The target was a four-helix bundle protein from a Deltaproteobacteria bacterium. Its binding site lay mainly along the C-terminal helix, where a largely nonpolar surface was bordered by charged side chains and by the nearby N-terminal segment.

Target sequence: MTMLVAYTVALDLIRSLRPVVEQLKTYDANIADQVTRAATSITLNIGEGSRRGGKDPKRFYRMAQGSAGEIRAAIDTADAWGWKVETTEARRLLDRELALLYGLCC

Starting binder, a 93-residue minibinder: SRFDDFKKEVIKIKKELLKANGIDLKKDPSAFDKHSFSDFSLEELIKSFLKLKKKGFTDLAISFLENQAEMAIMDGDDKYLKSVNETMKVLRQ

Predicted complex (target, then binder):
Amino acid sequence: MTMLVAYTVALDLIRSLRPVVEQLKTYDANIADQVTRAATSITLNIGEGSRRGGKDPKRFYRMAQGSAGEIRAAIDTADAWGWKVETTEARRLLDRELALLYGLCC
Amino acid sequence: SRFDDFKKEVIKIKKELLKANGIDLKKDPSAFDKHSFSDFSLEELIKSFLKLKKKGFTDLAISFLENQAEMAIMDGDDKYLKSVNETMKVLRQ
């Protein structure tokens, strides 16, 4: 069974977010925690939506979309505060992840 | 964000495709969600997705189509799967 590309990219997104979370912690530990929880939620929801024999997989993919949007909002918030957080690779992977999830559910 | 701009363009090309196929979204707004890209011909899909390429969204368009192909496989929709694969092939050129 081949893993969905959206799942693989979500793992790559998590890897790109490790340094982002460390930088966010220097400004606001709560936003850093929110990013960690949201990123974890993406992989868990893709896993649940792709589960063999499951019903309404699109519900889970939409939840993953929401979590990806939450990460983007946290990064946008950090920018609005003027915090120095290097997010270029994470934003690129977020855009790709959102496009992949859009193709799964919408 | 760049994805938000991409999504707006995808919505725009779907609305154009629906209108070209005689569907009046002002009279039936729910038709947007009731139709999918699988309802359109290969020629229509290629023409529409090339607009996304012209606007600089080739990478996101391919990502979107990759998972449309996965859903076509899950649905057993071989005709749409072939259309999606051909559309991606054109975008990659």
């Amino acid at each position: 069974m081949t893993m969905l590309v959206a799942y693989t990219v979500a793992l790559d997104l998590i890897r790109s977010l490790r340094p982002v979370v460390e930088q966010l912690k220097t400004y606001d530990a709560n936003i850093a925690d929110q990013v960690t929880r949201a990123a974890t939620s993406i992989t868990l929801n893709i896993g649940e939506g792709s589960r063999r024999g499951g019903k309404d997989p699109k519900r889970f993919y939409r939840m993953a979309q929401g979590s990806a949007g939450e990460i983007r909002a946290a990064i946008d918030t950090a920018d609005a505060w003027g915090w120095k957080v290097e997010t270029t690779e994470a934003r690129r992977l977020l855009d790709r992840e959102l496009a992949l999830l859009y193709g799964l559910c919408c | 964000s760049r994805f938000d701009d991409f999504k707006k363009e995808v919505i725009k090309i779907k609305k154009e495709l629906l209108k070209a196929n005689g569907i009046d979204l002002k009279k039936d707004p729910s038709a947007f969600d009731k139709h999918s890209f699988s309802d359109f011909s290969l020629e229509e899909l290629i023409k529409s997705f090339l607009k996304l390429k012209k606007k600089g969204f080739t990478d996101l368009a391919i990502s979107f189509l990759e998972n449309q192909a996965e859903m076509a496989i899950m649905d057993g929709d071989d005709k749409y799967l072939k259309s999606v694969n051909e559309t991606m092939k054109v975008l990659r050129q």

All structures and effects on binding described here came from computation rather than measurement. In the starting complex, binder helix 1 gathered Phe3, Lys7 and Val10 around target Tyr102, while binder Ser1 and Asp4 engaged target Arg72. Binder helix 4 ran along the target from Asp95 to Leu104 and also reached target Leu4. Each design introduced mutations into the template, meaning the best binder so far, which was initially the starting sequence.

## Design 1: Ile11Glu and Ser63Tyr

With Ile11Glu in helix 1 and Ser63Tyr in helix 4, the binder ranked far lower than the template. Position 11 only grazed target Tyr102 in either form. Ser63 had rested against target Leu100, and the tyrosine spread onto Arg96 and Ala99 as well, but binder Glu66 lost its salt bridge to target Arg96 and binder Phe3 its packing against target Asp95. The ring may have crowded its neighbours, although the new charge at position 11 could also have contributed.

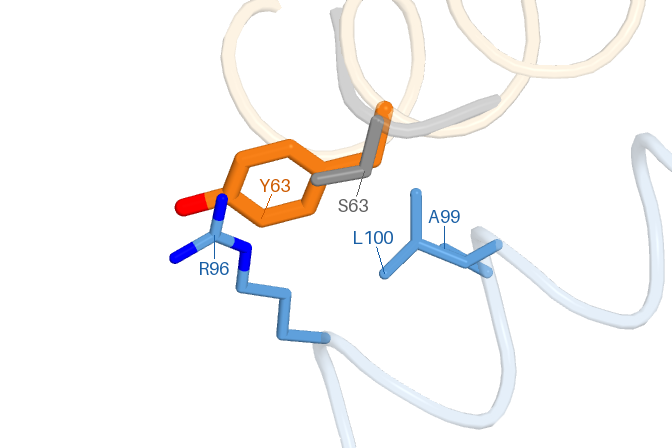
Ser63Tyr is shown with the old side chain in gray, the new one in orange, and target Arg96, Ala99 and Leu100 in blue. Throughout, dashed lines are the polar contacts of just the one model drawn; some don't hold up in repeat predictions, and the text doesn't count them.

## Design 2: Leu60Tyr

Predicted affinity fell sharply with Leu60Tyr. In the template, this helix 4 leucine lay against target Asp95 and Ala99, whereas the mutant could not be placed reliably on the target. With no new contacts to inspect, one could only infer that the longer, rigid ring fitted poorly where the helices met.

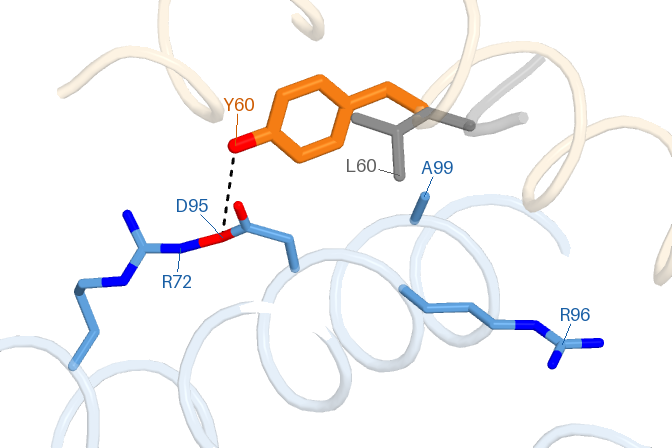
Leu60Tyr is shown with target Arg72, Asp95, Arg96 and Ala99.

## Design 3: Lys7Ile

Lys7Ile, in helix 1, was predicted to impair binding severely. The lysine had leaned on target Tyr102, and no dependable binding mode emerged once it was replaced. Lysine can lay its flexible chain along an aromatic ring while keeping its charge in water, an arrangement that the shorter, β-branched isoleucine may have been unable to copy.

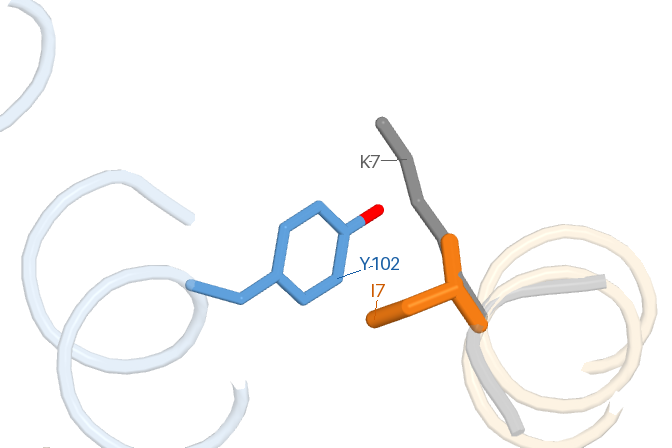
Lys7Ile is shown beside target Tyr102.

## Design 4: Glu70Gln and Thr87Val

The combination of Glu70Gln and Thr87Val ranked far higher and became the template. Gln70, in helix 4, kept the glutamate's contact with target Leu4 and added hydrogen bonds to the backbone of target Met3 and Val5, while binder Asn67 lost its hydrogen bond to the backbone of target Leu100. Unlike a carboxylate, an amide can donate hydrogen bonds as well as accept them, which plausibly suited this stretch of main chain. Position 87, in helix 5, had no persistent target contact before or after. The contacts therefore pointed to Gln70, but neither mutation was tested alone.

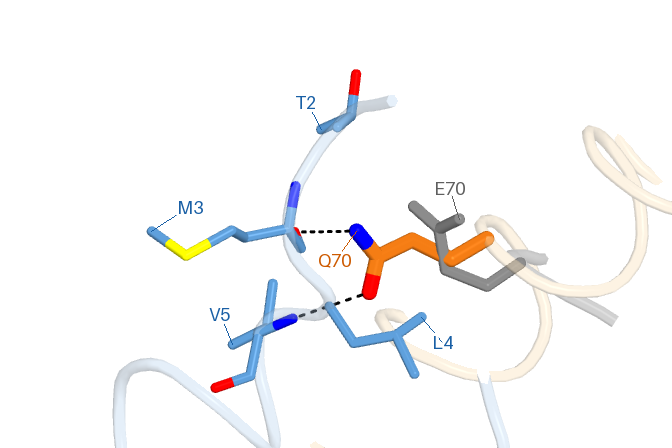
Glu70Gln is shown with target Thr2, Met3, Leu4 and Val5.

## Design 5: Phe3Leu and Phe64Leu

Computed binding went down steeply when Phe3Leu and Phe64Leu were introduced together. Binder Phe3 had nestled among target Asp95, Leu98, Ala99 and Tyr102, and binder Phe64 had covered target Tyr102, Gly103 and Cys106. The double mutant gave no trustworthy model of the complex. Since leucine is also nonpolar, the result suggested that ring size or shape mattered at one or both positions.

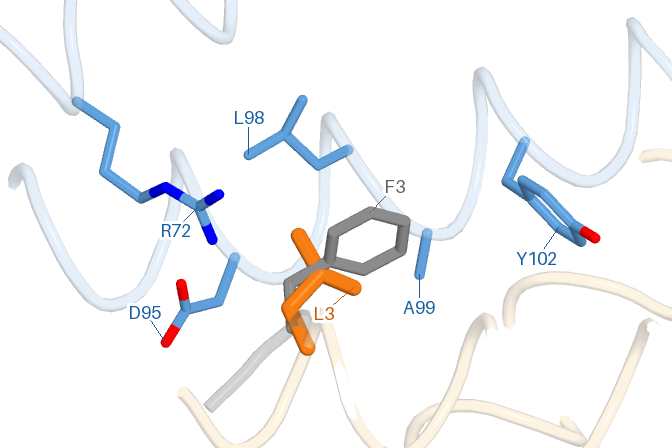
Phe3Leu is shown among target Arg72, Asp95, Leu98, Ala99 and Tyr102.

## Design 6: Ser63Ala and Met71Pro

Ser63Ala and Met71Pro, both in helix 4, had a negative predicted effect. Ala63 still touched target Leu100 but lacked the hydroxyl through which the template's serine bonded to target Arg96. Pro71, like the methionine, contacted target Leu104. Binder Asn67 regained its hydrogen bond to the backbone of target Leu100, while binder Gln70 lost its bond to target Met3. Either the missing hydroxyl or proline's tendency to distort a helix could have been responsible.

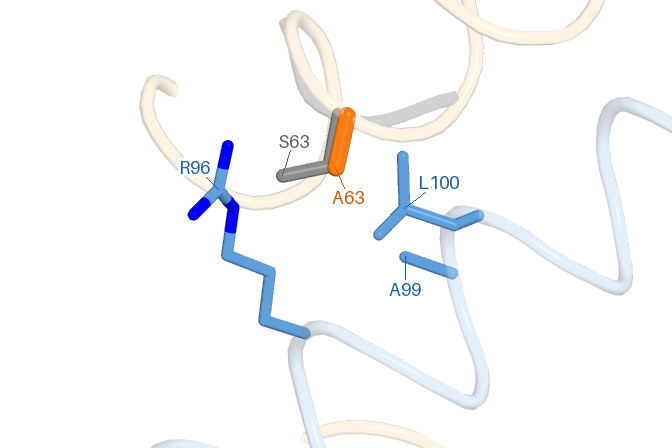
Ser63Ala is shown with target Arg96, Ala99 and Leu100.

## Design 7: Ser36Gly

The loop mutation Ser36Gly was predicted to improve binding and was carried forward into the template. The serine had only brushed target Cys106, and the glycine made no lasting contact of its own. However, binder Phe37 now settled against target Cys106, and binder Met74 against target Met1. Glycine allows backbone conformations that other residues resist, so the benefit may have come indirectly from an adjustment of the loop.

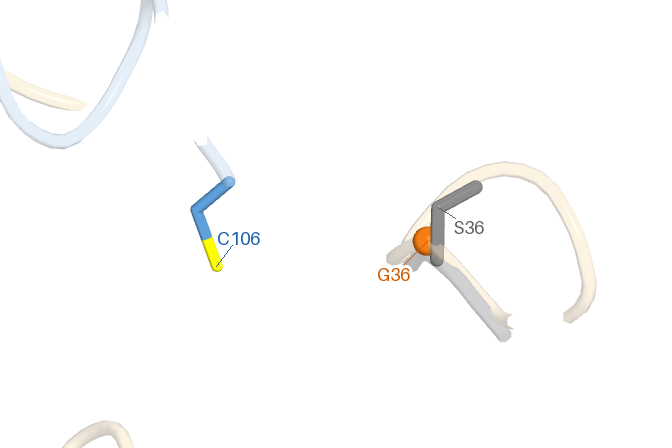
Ser36Gly is shown with target Cys106.

## Design 8: Ser63Trp

On its own, Ser63Trp ranked far below the new template. The serine had hydrogen-bonded to target Arg96 and lain against Leu100, but with tryptophan the binder's position became uncertain. The indole was probably too large for the gap between the helices, a reading consistent with the earlier design that carried tyrosine here.

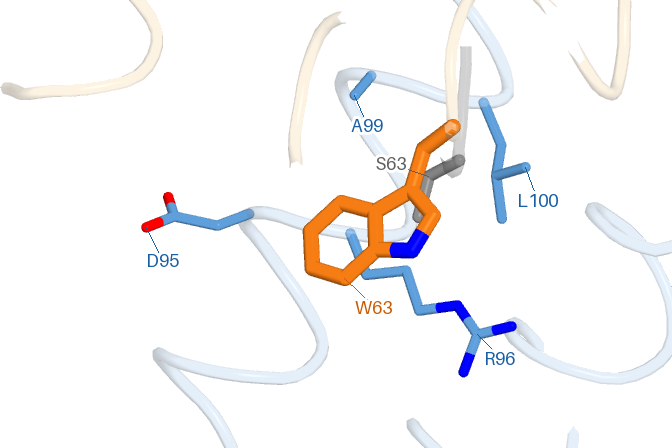
Ser63Trp is shown with target Asp95, Arg96, Ala99 and Leu100.

## Design 9: Phe37Met and Glu66Tyr

Pairing Phe37Met in the loop with Glu66Tyr in helix 4 caused a large fall in predicted affinity. Met37 scarcely reached target Cys106, on which the phenylalanine had rested. Tyr66 gave up the salt bridge to target Arg96 for packing against target Val5, and binder Asn67 lost a hydrogen bond that it made in the template to the backbone of target Ala6. Loss of the charge pair was a plausible cause, though it could not be separated from the loop mutation.

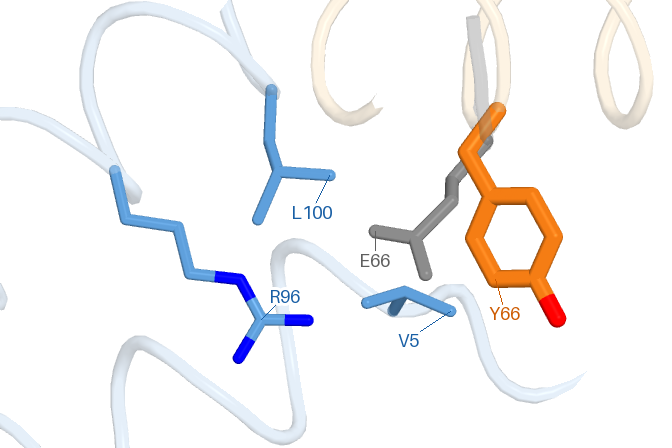
Glu66Tyr is shown with target Val5, Arg96 and Leu100.

## Design 10: Phe37Asp

The predicted effect of Phe37Asp was strongly negative. Unlike the phenylalanine, the aspartate held no stable contact with target Cys106 or any other target residue. Binder Phe64 also lost its packing on that cysteine, binder Gln68 its hydrogen bond to the cysteine's backbone, and binder Met74 its contact with target Met1. Such widespread changes suggested that the ring helped to organize this part of the binder in a way that a small, charged side chain could not.

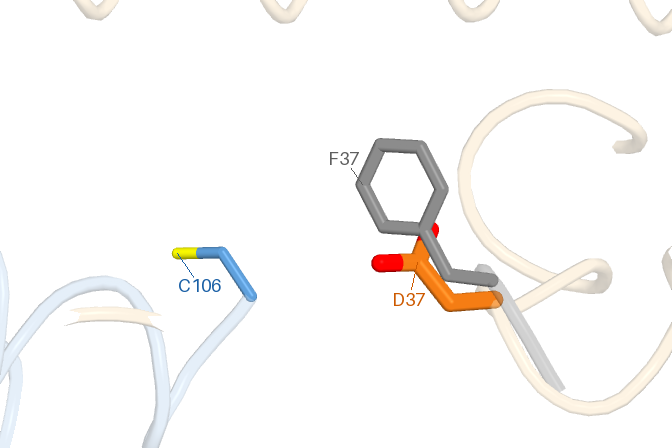
Phe37Asp is shown with target Cys106.

## Design 11: Val10Thr

Val10Thr left computed binding essentially unchanged, and the template was kept. Threonine has nearly the shape of valine, and it preserved the contact between this helix 1 position and target Tyr102. Binder Phe37 and Phe64 both slipped off target Cys106 without evident cost, implying that those contacts were not decisive in themselves.

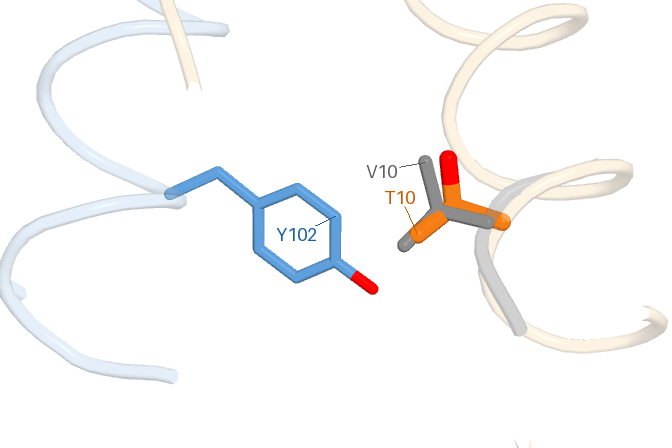
Val10Thr is shown beside target Tyr102.

## Design 12: Phe64Leu

As a single mutation, Phe64Leu ranked much lower than the template. The leucine kept contact with target Tyr102 and Gly103 but not Cys106. Elsewhere, binder Phe3 lost its backbone hydrogen bond to target Asp95, binder Phe37 left target Cys106, and binder Asn67 switched its hydrogen bond from the backbone of target Ala6 to that of Leu100. Because target Gly103 has no side chain, it offers a flat patch that a broad ring probably covered better than a branched aliphatic group.

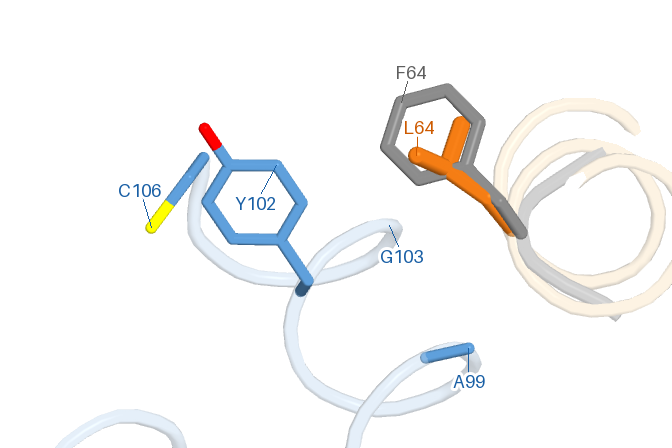
Phe64Leu is shown with target Ala99, Tyr102, Gly103 and Cys106.

## Design 13: Leu60Asp and Ser63Trp

Together, Leu60Asp and Ser63Trp were predicted to impair binding greatly. The original helix 4 residues had spanned target Asp95, Arg96, Ala99 and Leu100, and their replacements yielded no credible docked arrangement. An aspartate facing target Asp95 would be expected to repel it. However, Ser63Trp had already been highly damaging alone, so any added cost of Leu60Asp remained unknown.

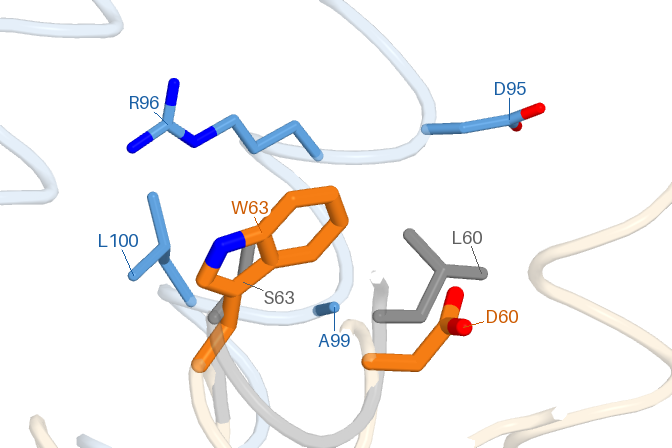
Leu60Asp and Ser63Trp are shown with target Asp95, Arg96, Ala99 and Leu100.

## Design 14: Phe3Asn

Phe3Asn sent computed binding sharply down. The helix 1 phenylalanine had occupied the surface formed by target Asp95, Leu98, Ala99 and Tyr102, and without it the complex could not be modelled with confidence. A small polar amide offers little to this mostly nonpolar patch, which supported a role for the ring as an anchor.

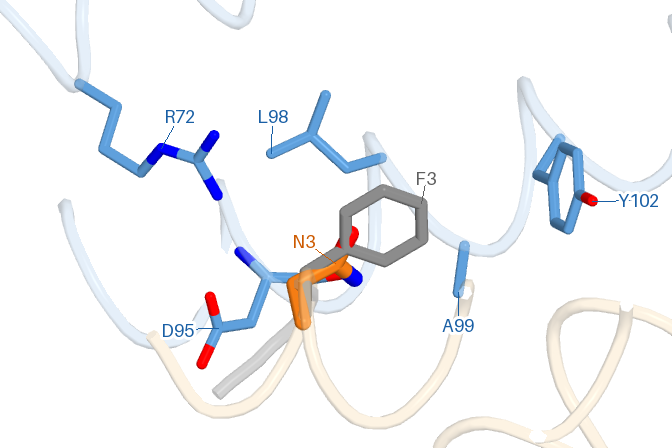
Phe3Asn is shown among target Arg72, Asp95, Leu98, Ala99 and Tyr102.

## Design 15: Phe6Arg

The binder carrying Phe6Arg in helix 1 ranked far lower. Phe6 had made only glancing contact with target Ala99, yet the mutant had no well-defined placement on the target. Direct contacts did not explain so large an effect. The ring may have supported the binder's own fold, or the arginine may have brought charge into nonpolar surroundings.

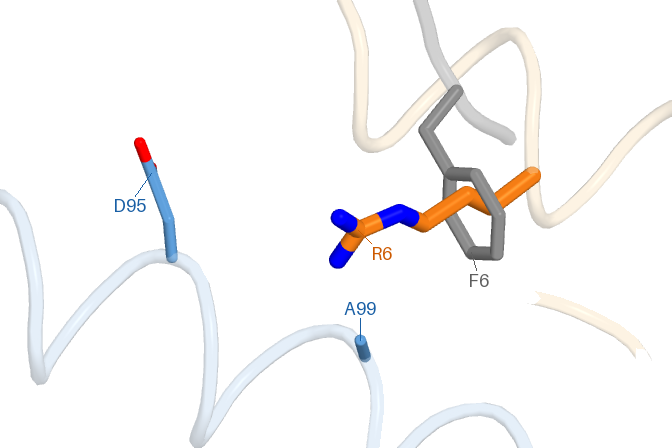
Phe6Arg is shown with target Asp95 and Ala99.

## Design 16: Phe64Val

With Phe64Val, predicted affinity dropped steeply. The valine touched target Ala99 instead of Tyr102, Gly103 and Cys106. Binder Ser63 gained contact with target Ala99 but lost its bond to Arg96, and binder Asn67 gained a bond to the backbone of target Leu100. Binder Phe3 also lost its backbone bond to target Asp95, and binder Phe37 its contact with target Cys106. As with leucine, a smaller aliphatic side chain seemed unable to fill the ring's place.

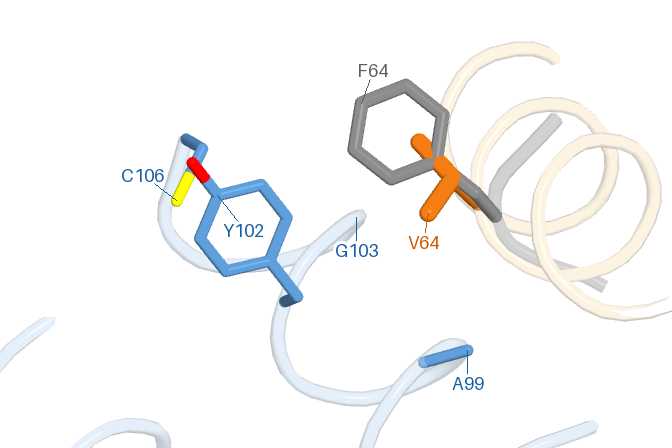
Phe64Val is shown with target Ala99, Tyr102, Gly103 and Cys106.

## Design 17: Leu17Ile and Gln68Leu

Leu17Ile combined with Gln68Leu had a large negative predicted effect. Position 17, in helix 1, had no consistent target contact with either side chain. In helix 4, Leu68 still lay on target Gly103 but could not reproduce the glutamine's hydrogen bonds to the backbone of Gly103 and Cys106. Binder Phe3, Phe37 and Asn67 changed contacts just as they had with Phe64Leu alone. Depriving the target backbone of a polar partner was the likelier cause, although Leu17Ile might have disturbed the binder internally.

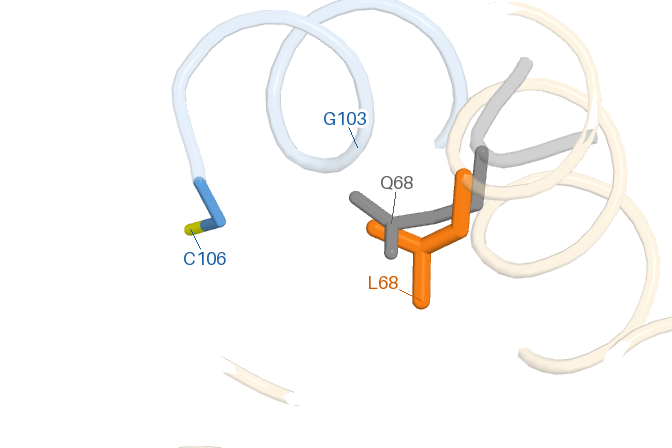
Gln68Leu is shown with target Gly103 and Cys106.

## Design 18: Asn67Ser

Predicted affinity rose with Asn67Ser in helix 4, and this design became the template. The serine retained the asparagine's packing against target Leu100, Gly103 and Leu104, but hydrogen-bonded to the backbone of target Leu100 instead of Ala6. Packing was lost between binder Phe37 and target Cys106, and between binder Gln68 and target Gly103. Asparagine had also bonded to target Leu100 in several lower-ranking designs, so the gain may have reflected the easier fit of a smaller side chain more than the bond itself.

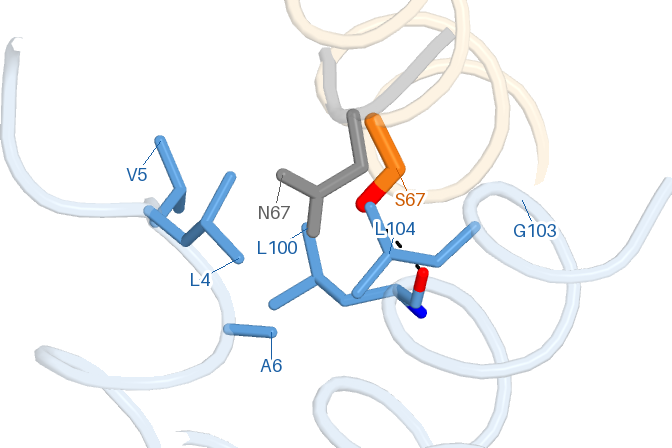
Asn67Ser is shown with target Ala6, Leu100, Gly103 and Leu104.

## The final design and the preferences of the target

The best design overall was design 18, which carried Ser36Gly, Asn67Ser, Glu70Gln and Thr87Val. It ranked far higher than the starting binder, and its interface was predicted with confidence.

Final sequence: SRFDDFKKEVIKIKKELLKANGIDLKKDPSAFDKHGFSDFSLEELIKSFLKLKKKGFTDLAISFLESQAQMAIMDGDDKYLKSVNEVMKVLRQ

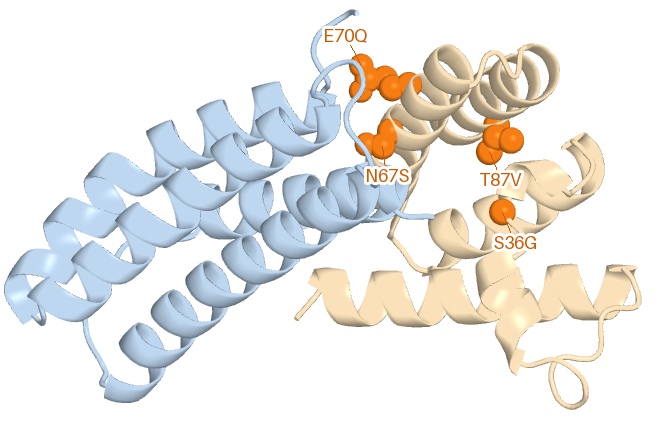
The whole final complex is shown with the target in pale blue, the binder in pale orange, and the side chains that differ from the start as orange spheres.

The predictions favored an interface built on aromatic residues at binder positions 3 and 64, the former against target Leu98, Ala99 and Tyr102 and the latter over target Tyr102 and Gly103. Around these, they favored keeping binder Leu60 against target Asp95 and Ala99, and binder Lys7 along target Tyr102, with either valine or threonine at position 10. Where helix 4 passed target Leu100, small polar side chains were preferred, with serine at both 63 and 67.

At the edges, the best-ranked binder offered the target backbone glutamine amides from positions 68 and 70, and paired its Glu66 with target Arg96, although the evidence for each came from double mutants. It also retained Asp4 against target Arg72 and Met71 against target Leu104, neither of which was tested alone. Outside the main contact surface, the predictions favored glycine at binder position 36 and phenylalanine at 6 and 37. They disfavored bulky rings at 60 and 63, smaller side chains at 3 and 64, isoleucine at 7, and charged residues at 6 and 37.